# Antibody edits against a Vibrio cystatin domain-containing protein

Target, a cystatin domain-containing protein from Vibrio: MNVRMFWTLILSVSALPMATHALAVDKQMSKEMKKKMQAICAPEKGLAGGWQVSKVTPDAERSLSMVLHQMNALDKLKQINEVRTQVVAGTRYAIEFEFKDGEIWNAMIFHSARGDYMIERHAKKGPLCPKET

Starting antibody Fv, with heavy (HC) and light (LC) chains each numbered sequentially: VH: QVQLVQSGAEVKKPGSSVKVSCKASGYSFDDLAISWVRQAPGQGLEYLGIIFPRLSTTNYNEKFKGRVTITADKSTSTAYMELSSLRSEDTAVYYCAREISHGESPSYAMDVWGQGTMVTVSS VL: DVVMTQSPLSLPVTLGQPASISCRSSQSLLYDDRYSALYWFQQRPGQSPRRLIYEGSNRDSGVPDRFSGSGSGTDFTLKISRVEAEDVGVYYCMQDLQTEYTFGQGTKLEIK

This is the structural model for those sequences.
């Protein structure tokens, strides 16, 4: 569940008490985000249809081009740092990329079995997955 | 019919640069990748790098990063590999090869190869 | 880097006899717990390389069925059930698990 949708629900439902309600929403979204990122970044080995590390492919590049076009940033791309995929009647992409100014971003795109490309999560700053040490 | 046609043989002096072309036909150039491989006389195959023409995204063998530059001209469906600061050990046949990708399976690397371009580096 | 190691590097074979070429990787080539990011190429004398086997065991179109690929994880084998004169050349394994592809050293197949 993305942060914008849950935040919108809070704003439309109640103003009282905003601080306490906002904290509970943040905790719930943190748990859901952690589970989603665990599935992407630390997938359960041997699970059919799970996320996996992928190489850069022409379809991954096309998927990213949709995001860059929406950002009006086609000419800013320096490199693709990481691609992860999940096969689900199509392919879901989670892509970390870097601009020429050194900023790291990530986005999620779905390429459906029908051939449609849909941005599942707009680009945001930061690495896709925690760095392993 | 899918075809990769490379530029002709080159003789170069040490310290100079060479630029080899690879013209693709029979498919949509922007949709697939072109990789480059070389082979010194009597030696094995060595990967140089790859270009994805749509975004001009590249990846290079770290051994050659800084000396190799791979580019593409989408208007002519042509990929280029340029190697600078040439040495005698850069004498080799240089190949381009195509990569296919499908959304539900891993890519199929190097399904079609160019005919090769001999580059000789000698004083 | 993923290191690919072939053995033997030289393989003299009598016509009509089987041949077997080994390829080992420094790390597992298993992708999505289903696919091997492993390829076999043939290079006949004076020619460009030709892909024989993709994803460990799948023969390309037009490749004779006497060629077969097997193995998984880190150990792979190319087999020729009955060597013919046109099989002379150098055979390479390659991995494409990561974008920086690497080849084995090559195995030169010769007729005794």
């Amino acid at each position: 569940m993305n942060v914008r949708m849950f935040w919108t629900l809070i704003l439309s439902v109640s103003a009282l008490p905003m601080a306490t309600h906002a904290l509970a929403v943040d905790k719930q979204m943190s748990k859901e985000m952690k589970k989603k990122m665990q599935a992407i970044c630390a997938p359960e080995k041997g699970l059919a249809g799970g996320w996996q590390v992928s190489k850069v492919t022409p379809d991954a590049e096309r998927s990213l081009s949709m995001v860059l076009h929406q950002m009006n940033a086609l000419d800013k791309l320096k490199q693709i740092n990481e691609v992860r995929t999940q096969v689900v009647a199509g392919t879901r992409y989670a892509i970390e990329f870097e601009f020429k100014d050194g900023e790291i971003w990530n986005a999620m795109i779905f390429h459906s079995a029908r051939g449609d490309y849909m941005i599942e999560r707009h680009a945001k700053k930061g690495p896709l997955c925690p760095k392993e040490t | 019919q899918v075809q990769l046609v490379q530029s002709g043989a080159e003789v170069k002096k040490p310290g100079s640069s060479v630029k080899v072309s690879c013209k693709a036909s029979g498919y949509s150039f922007d949709d697939l990748a072109i990789s480059w491989v070389r082979q010194a006389p009597g030696q094995g195959l060595e990967y140089l790098g790859i270009i994805f023409p749509r975004l001009s995204t590249t990846n290079y063998n770290e051994k050659f990063k800084g000396r190799v530059t791979i580019t593409a001209d989408k208007s002519t469906s042509t990929a280029y590999m340029e190697l600078s600061s040439l040495r005698s050990e850069d004498t080799a046949v240089y190949y381009c090869a195509r990569e296919i990708s499908h959304g539900e399976s891993p890519s199929y690397a190097m399904d079609v190869w160019g005919q090769g371009t001999m580059v000789t580096v000698s004083s | 880097d993923v290191v690919m190691t072939q053995s033997p590097l030289s393989l003299p074979v009598t016509l009509g006899q089987p041949a077997s070429i080994s390829c080992r990787s420094s790390q597992s080539l298993l992708y999505d717990d289903r696919y091997s990011a492993l390829y076999w190429f043939q290079q006949r004398p004076g020619q460009s390389p030709r892909r024989l086997i993709y994803e460990g065991s799948n023969r390309d179109s037009g490749v004779p069925d006497r060629f077969s690929g097997s193995g998984s994880g880190t150990d792979f084998t190319l087999k020729i059930s009955r060597v013919e004169a046109e099989d002379v050349g150098v055979y390479y394994c390659m991995q494409d698990l990561q974008t920086e592809y690497t080849f084995g050293q090559g195995t030169k197949l010769e007729i005794k």

All structures and binding changes here are computed predictions, unconfirmed by measurement.

## Step 1: LC aspartate 32 to histidine

What does a ring do here in CDR-L1?

Result: A large predicted gain makes this the template for further edits. Histidine keeps aspartate's backbone hydrogen bond to target Gln52, adds bonds to target Thr85 and the Gly50 backbone, and lies against target strand residues Thr85 to Val87. Its polar ring probably suits this patch by combining packing with hydrogen bonding.

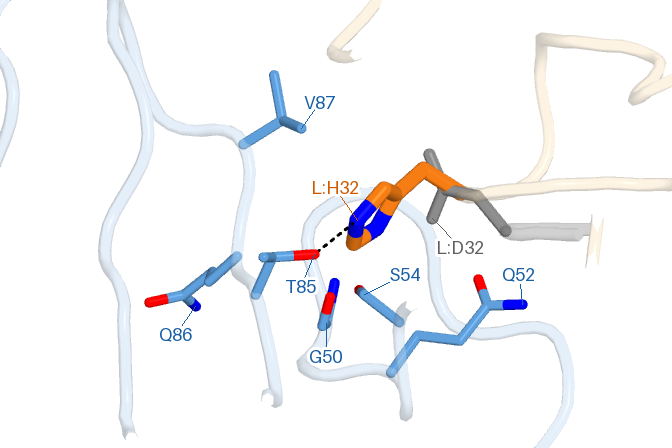
LC aspartate 32 (gray) to histidine (orange), with target residues including Gln52 and Thr85 in blue. Each close-up shows one of several predicted models, with close polar atoms joined by dashes; the text counts only contacts that most of the models share.

## Step 2: HC arginine 54 to leucine

Does this CDR-H2 charge matter?

Result: The edit is predicted to be beneficial and joins the template. Arginine sits close to target Arg62, whereas leucine rests against target Glu61 and Arg62 without a charge, likely relieving repulsion.

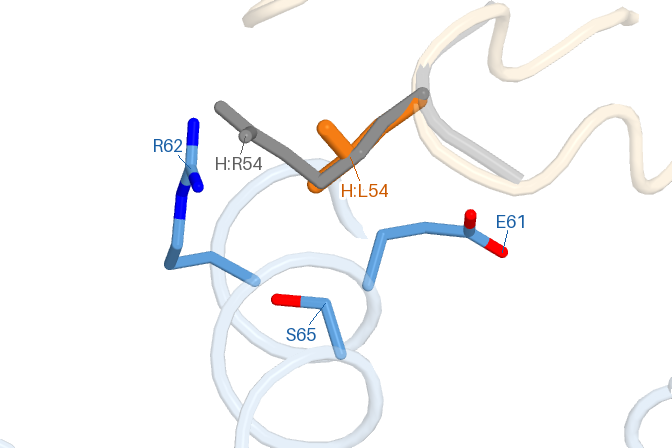
HC arginine 54 to leucine, beside target Glu61 and Arg62.

## Step 3: HC leucine 32 to methionine

What does a more flexible side chain do in CDR-H1?

Result: The prediction is neutral, so the template stands. Both residues only graze target Pro58.

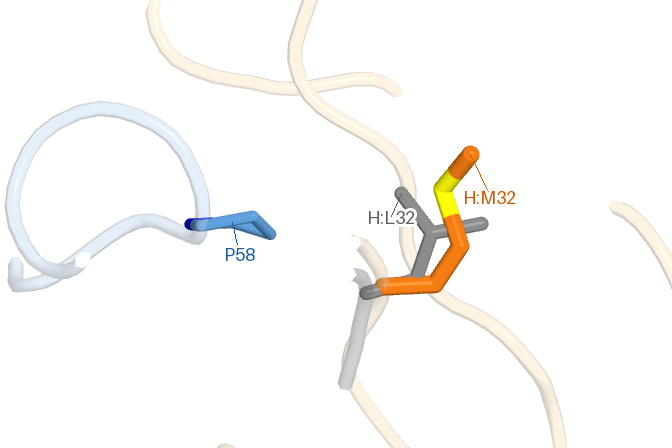
HC leucine 32 to methionine, near target Pro58.

## Step 4: LC histidine 32 to asparagine

How does an amide compare with the ring?

Result: Asparagine comes out far behind in the prediction, and histidine stays. Asparagine still contacts target Gln52 and Val87 but neither bonds to nor lies against target Thr85, suggesting that reaching this threonine matters.

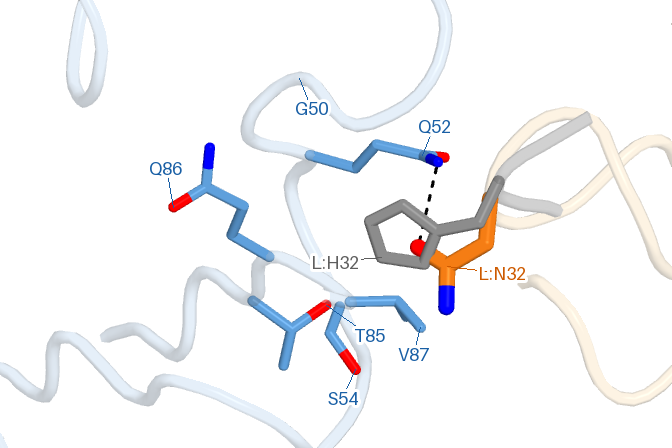
LC histidine 32 to asparagine, with target Gln52, Thr85 and Val87.

## Step 5: HC leucine 55 to asparagine

What if this CDR-H2 position turns polar?

Result: The calculation strongly disfavors it, so leucine remains. Leucine nestles among target Glu61, Leu64, Ser65, Leu68 and Leu77. Asparagine hydrogen-bonds to target Glu61 but retains packing only with Leu77, apparently a poor trade on this largely hydrophobic patch.

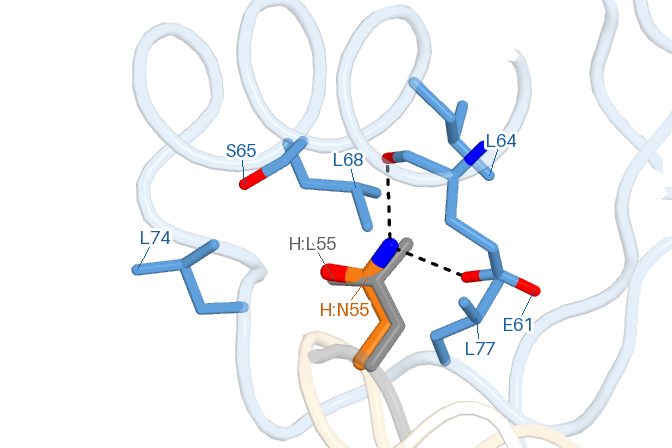
HC leucine 55 to asparagine, with target Glu61, Leu64, Leu68 and Leu77.

## Step 6: LC aspartate 96 to serine

How does a hydroxyl compare with an acid in CDR-L3?

Result: Serine is expected to hurt and is not kept. A salt bridge to target Lys55 gives way to a backbone hydrogen bond, which probably compensates the lysine's charge less well.

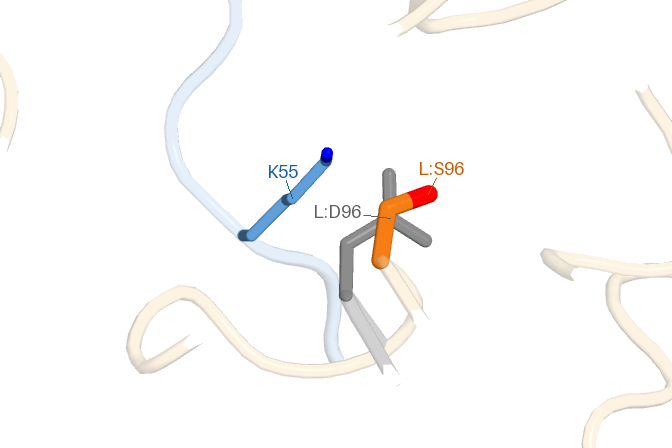
LC aspartate 96 to serine, beside target Lys55.

## Step 7: HC glutamate 104 to tyrosine

What does an aromatic residue do here in CDR-H3?

Result: It comes out level in the prediction, leaving the template unchanged. Glutamate only skims target Thr91 and Ala113, and tyrosine just brushes that threonine.

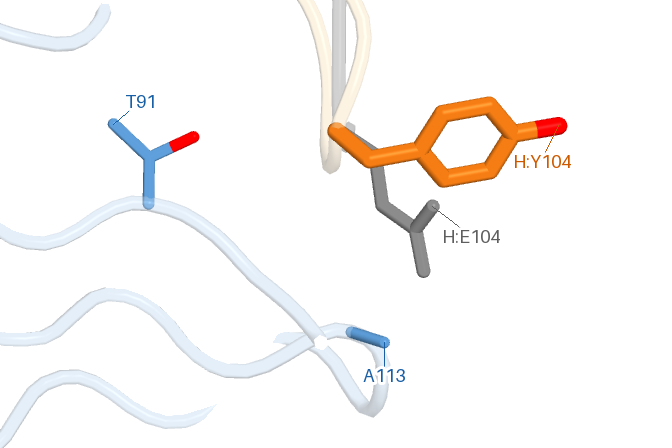
HC glutamate 104 to tyrosine, near target Thr91 and Ala113.

## Step 8: LC glutamine 98 to glycine

What happens without this CDR-L3 side chain?

Result: The edit is predicted to be deleterious, and glutamine stays. Either residue scarcely reaches target Lys55, but contacts shift elsewhere, and HC Glu99 loses its salt bridge to that lysine. Glycine's flexibility may unsettle the surrounding loops.

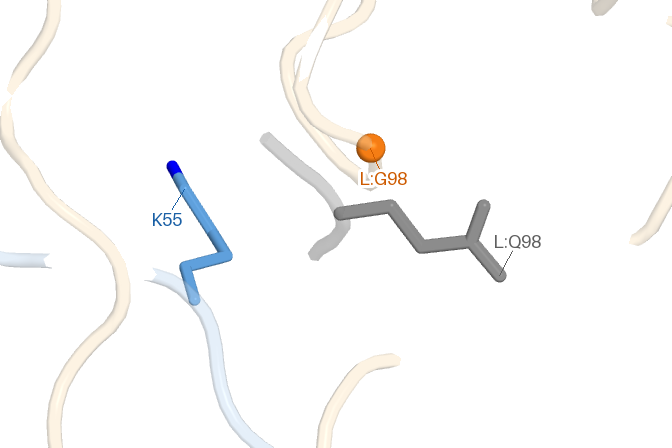
LC glutamine 98 to glycine, near target Lys55.

## Step 9: HC leucine 54 to isoleucine and HC leucine 55 to proline

How does CDR-H2 respond to neighboring edits?

Result: The pair brings a large predicted loss and is dropped. The leucines lie along the target helix bearing Glu61, but the variant cannot be placed reliably. Proline may distort the loop, though neither edit is tested alone.

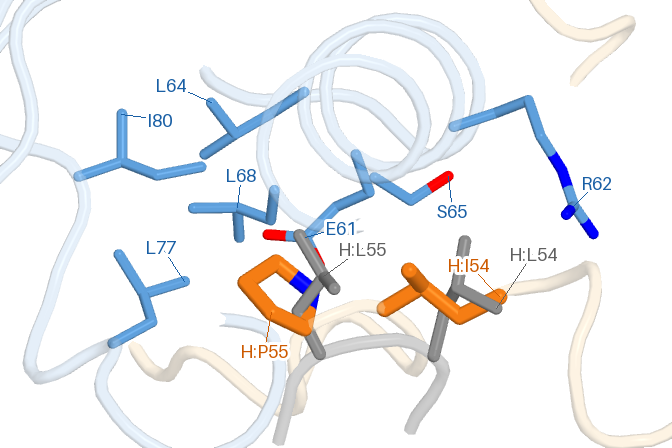
HC leucine 54 to isoleucine and leucine 55 to proline, overlaid on the template's pose near target Glu61, Arg62 and Leu68.

## Step 10: LC leucine 97 to phenylalanine

Does added bulk matter at this CDR-L3 position?

Result: It is predicted to be neutral, and leucine is retained. Both side chains make only glancing contact with target Gln52 and Lys55.

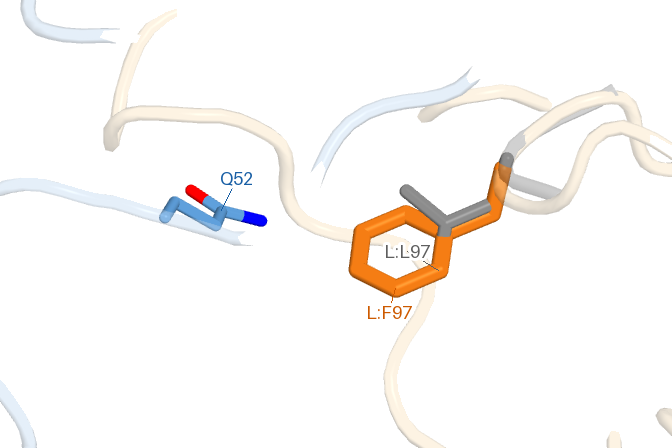
LC leucine 97 to phenylalanine, near target Gln52.

## Step 11: HC alanine 33 to tryptophan and HC leucine 54 to tryptophan

What do large rings do in CDR-H1 and CDR-H2?

Result: Together they are expected to hurt greatly, and neither is kept. In the template, HC Ala33 grazes target Pro58 and HC Leu54 meets target Glu61 and Arg62. The variant's pose is uncertain, so crowding is only a guess, and neither edit can be singled out.

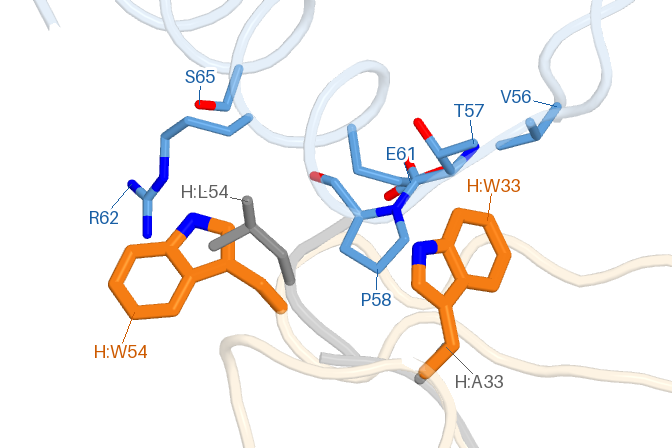
HC alanine 33 and leucine 54 to tryptophan, overlaid on the template's pose near target Pro58, Glu61 and Arg62.

## Step 12: HC serine 101 to tyrosine

What if this CDR-H3 hydroxyl sits on a ring?

Result: Tyrosine is disfavored by the calculation, so serine stays. Serine's contact with target Pro58 is exchanged for packing against target Asp59 and His111. The site may prefer a small residue, though these contacts alone do not explain the loss.

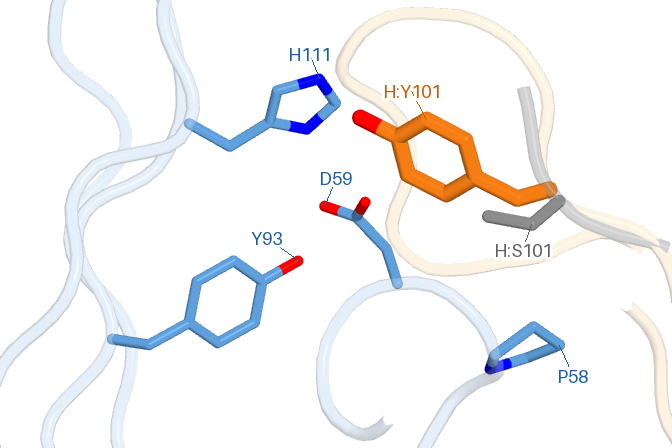
HC serine 101 to tyrosine, with target Pro58, Asp59 and His111.

## Step 13: HC leucine 32 to methionine and HC glutamate 104 to proline

How do these CDR-H1 and CDR-H3 edits combine?

Result: The pair comes out ahead in the prediction, and both enter the template. HC Met32 still grazes target Pro58, while HC Pro104 brushes target Val87 and Thr91, so direct contacts explain little. Proline may stiffen CDR-H3. Methionine alone is predicted neutral, but the gain could come from either proline or the combination.

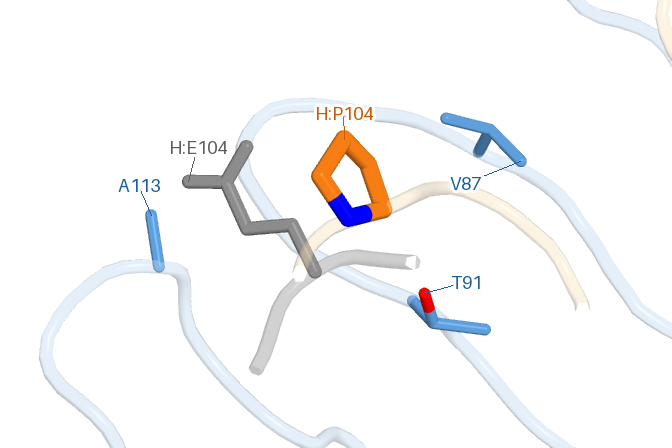
HC glutamate 104 to proline, near target Val87, Thr91 and Ala113.

## Step 14: HC leucine 54 to lysine

How does an amine fare in CDR-H2?

Result: Lysine is predicted to be strongly deleterious and is set aside. The antibody adopts a different pose, in which this residue leaves target Glu61 and Arg62 and hardly reaches target Ile119. As with arginine, repulsion from target Arg62 is a plausible cause.

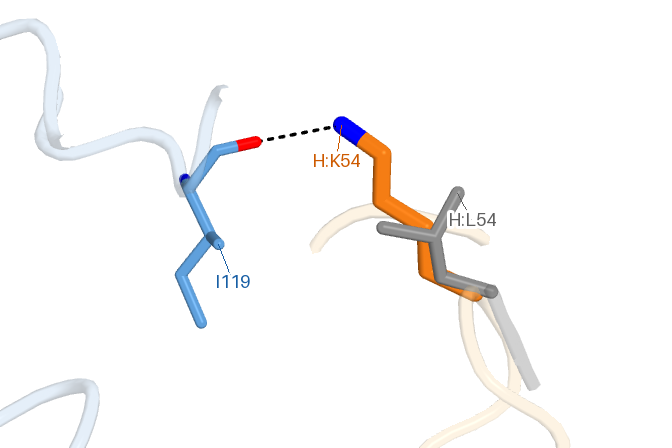
HC leucine 54 to lysine near target Ile119, with the template overlaid on the variant's pose.

## Step 15: HC glutamate 99 to aspartate

Does the length of this CDR-H3 acid matter?

Result: Shortening it gives a large predicted loss, so glutamate remains. Glutamate forms a salt bridge with target Lys55 and rests on target Pro58. Aspartate holds no stable contact, probably for lack of reach, and HC Ser107 also loses its hydrogen bond to the lysine.

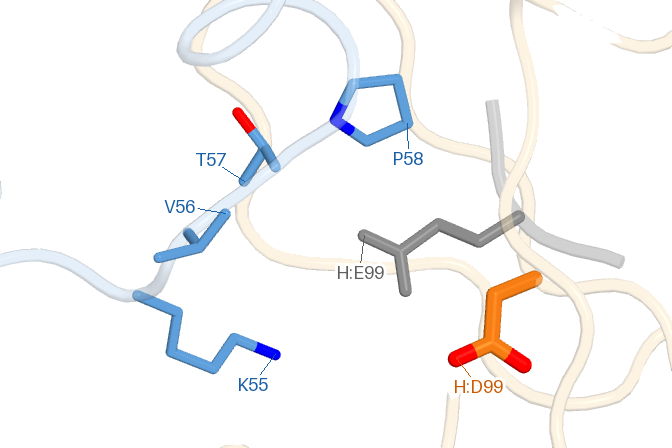
HC glutamate 99 to aspartate, with target Lys55 and Pro58.

## Step 16: HC leucine 54 to phenylalanine and LC histidine 32 to glutamine

What follows when CDR-H2 and CDR-L1 change together?

Result: The calculation strongly disfavors the pair, and the template stands. HC Phe54 lies against target Arg62 and Ser65, with a backbone bond to Glu61. LC Gln32 keeps target Gln52 and Val87 but loses Gly50, Thr85 and Gln86. This echoes the asparagine in step 4, although either edit could contribute.

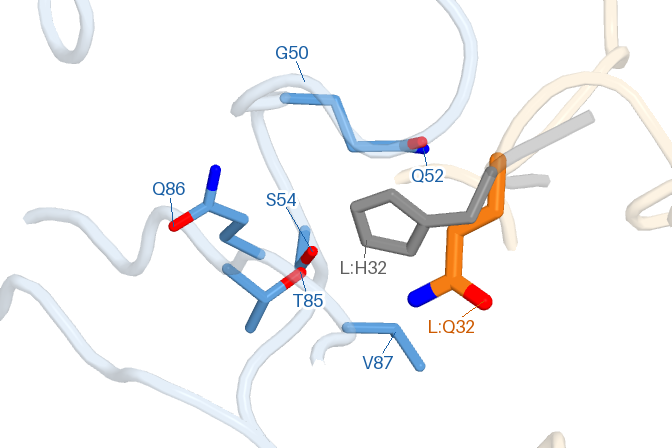
LC histidine 32 to glutamine, with target Gly50, Gln52 and Thr85.

## Step 17: LC glutamine 98 to threonine

How does a shorter, branched residue fare in CDR-L3?

Result: Little change is predicted, and glutamine is kept. Both residues only skim target Lys55, which fits the idea that glycine's effect here arises in the backbone.

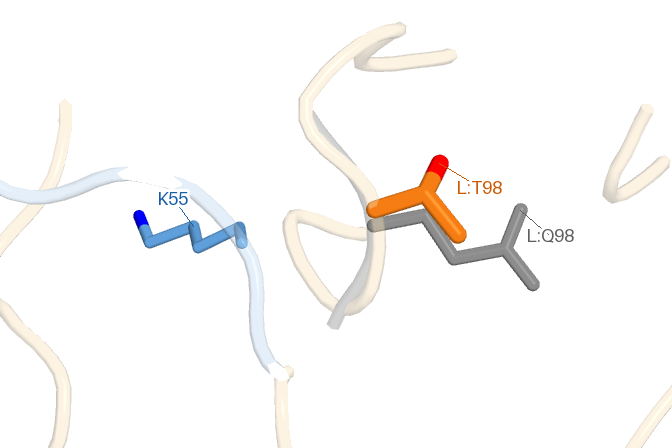
LC glutamine 98 to threonine, near target Lys55.

## The final template

The best design carries LC His32 and HC Met32, Leu54 and Pro104, and comes out far ahead of the start in the prediction, with a confidently modelled interface.

Final sequence: VH: QVQLVQSGAEVKKPGSSVKVSCKASGYSFDDMAISWVRQAPGQGLEYLGIIFPLLSTTNYNEKFKGRVTITADKSTSTAYMELSSLRSEDTAVYYCAREISHGPSPSYAMDVWGQGTMVTVSS VL: DVVMTQSPLSLPVTLGQPASISCRSSQSLLYHDRYSALYWFQQRPGQSPRRLIYEGSNRDSGVPDRFSGSGSGTDFTLKISRVEAEDVGVYYCMQDLQTEYTFGQGTKLEIK

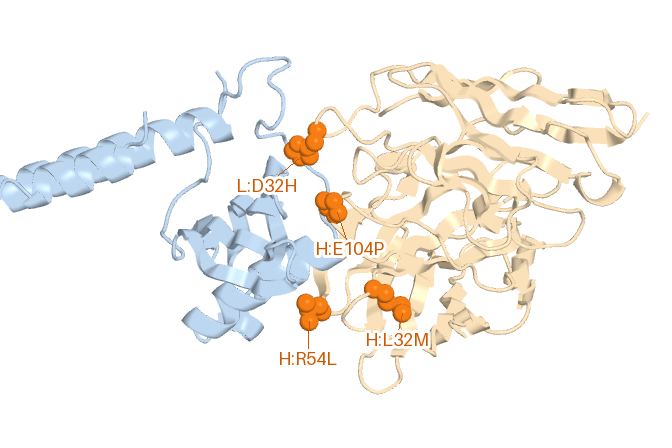
The final complex, with the target pale blue, the antibody pale orange and side chains that differ from the start as orange spheres.

## What this target wants from a binder

The predictions favor histidine at LC 32, where it both packs and hydrogen-bonds across target Gln52 and the Thr85 strand. Around target Lys55, they favor two acids, LC Asp96 and the longer HC Glu99, supported by hydrogen bonds from HC Ser107 and LC Tyr101.

Along the target helix, they favor hydrophobic CDR-H2 residues: HC Leu55 against target Leu64, Leu68 and Leu77, and HC Leu54 beside target Arg62. HC Phe52 covers target Val56 to Pro58, HC Asp31 pairs with target Arg62, and LC Tyr31 bonds to target Ser54 and Thr85, though these three are never varied.

The predictions argue against positive charge at HC 54, an amide at HC 55 or LC 32, a shorter acid at HC 99, losing the acid at LC 96, tyrosine at HC 101 and glycine at LC 98.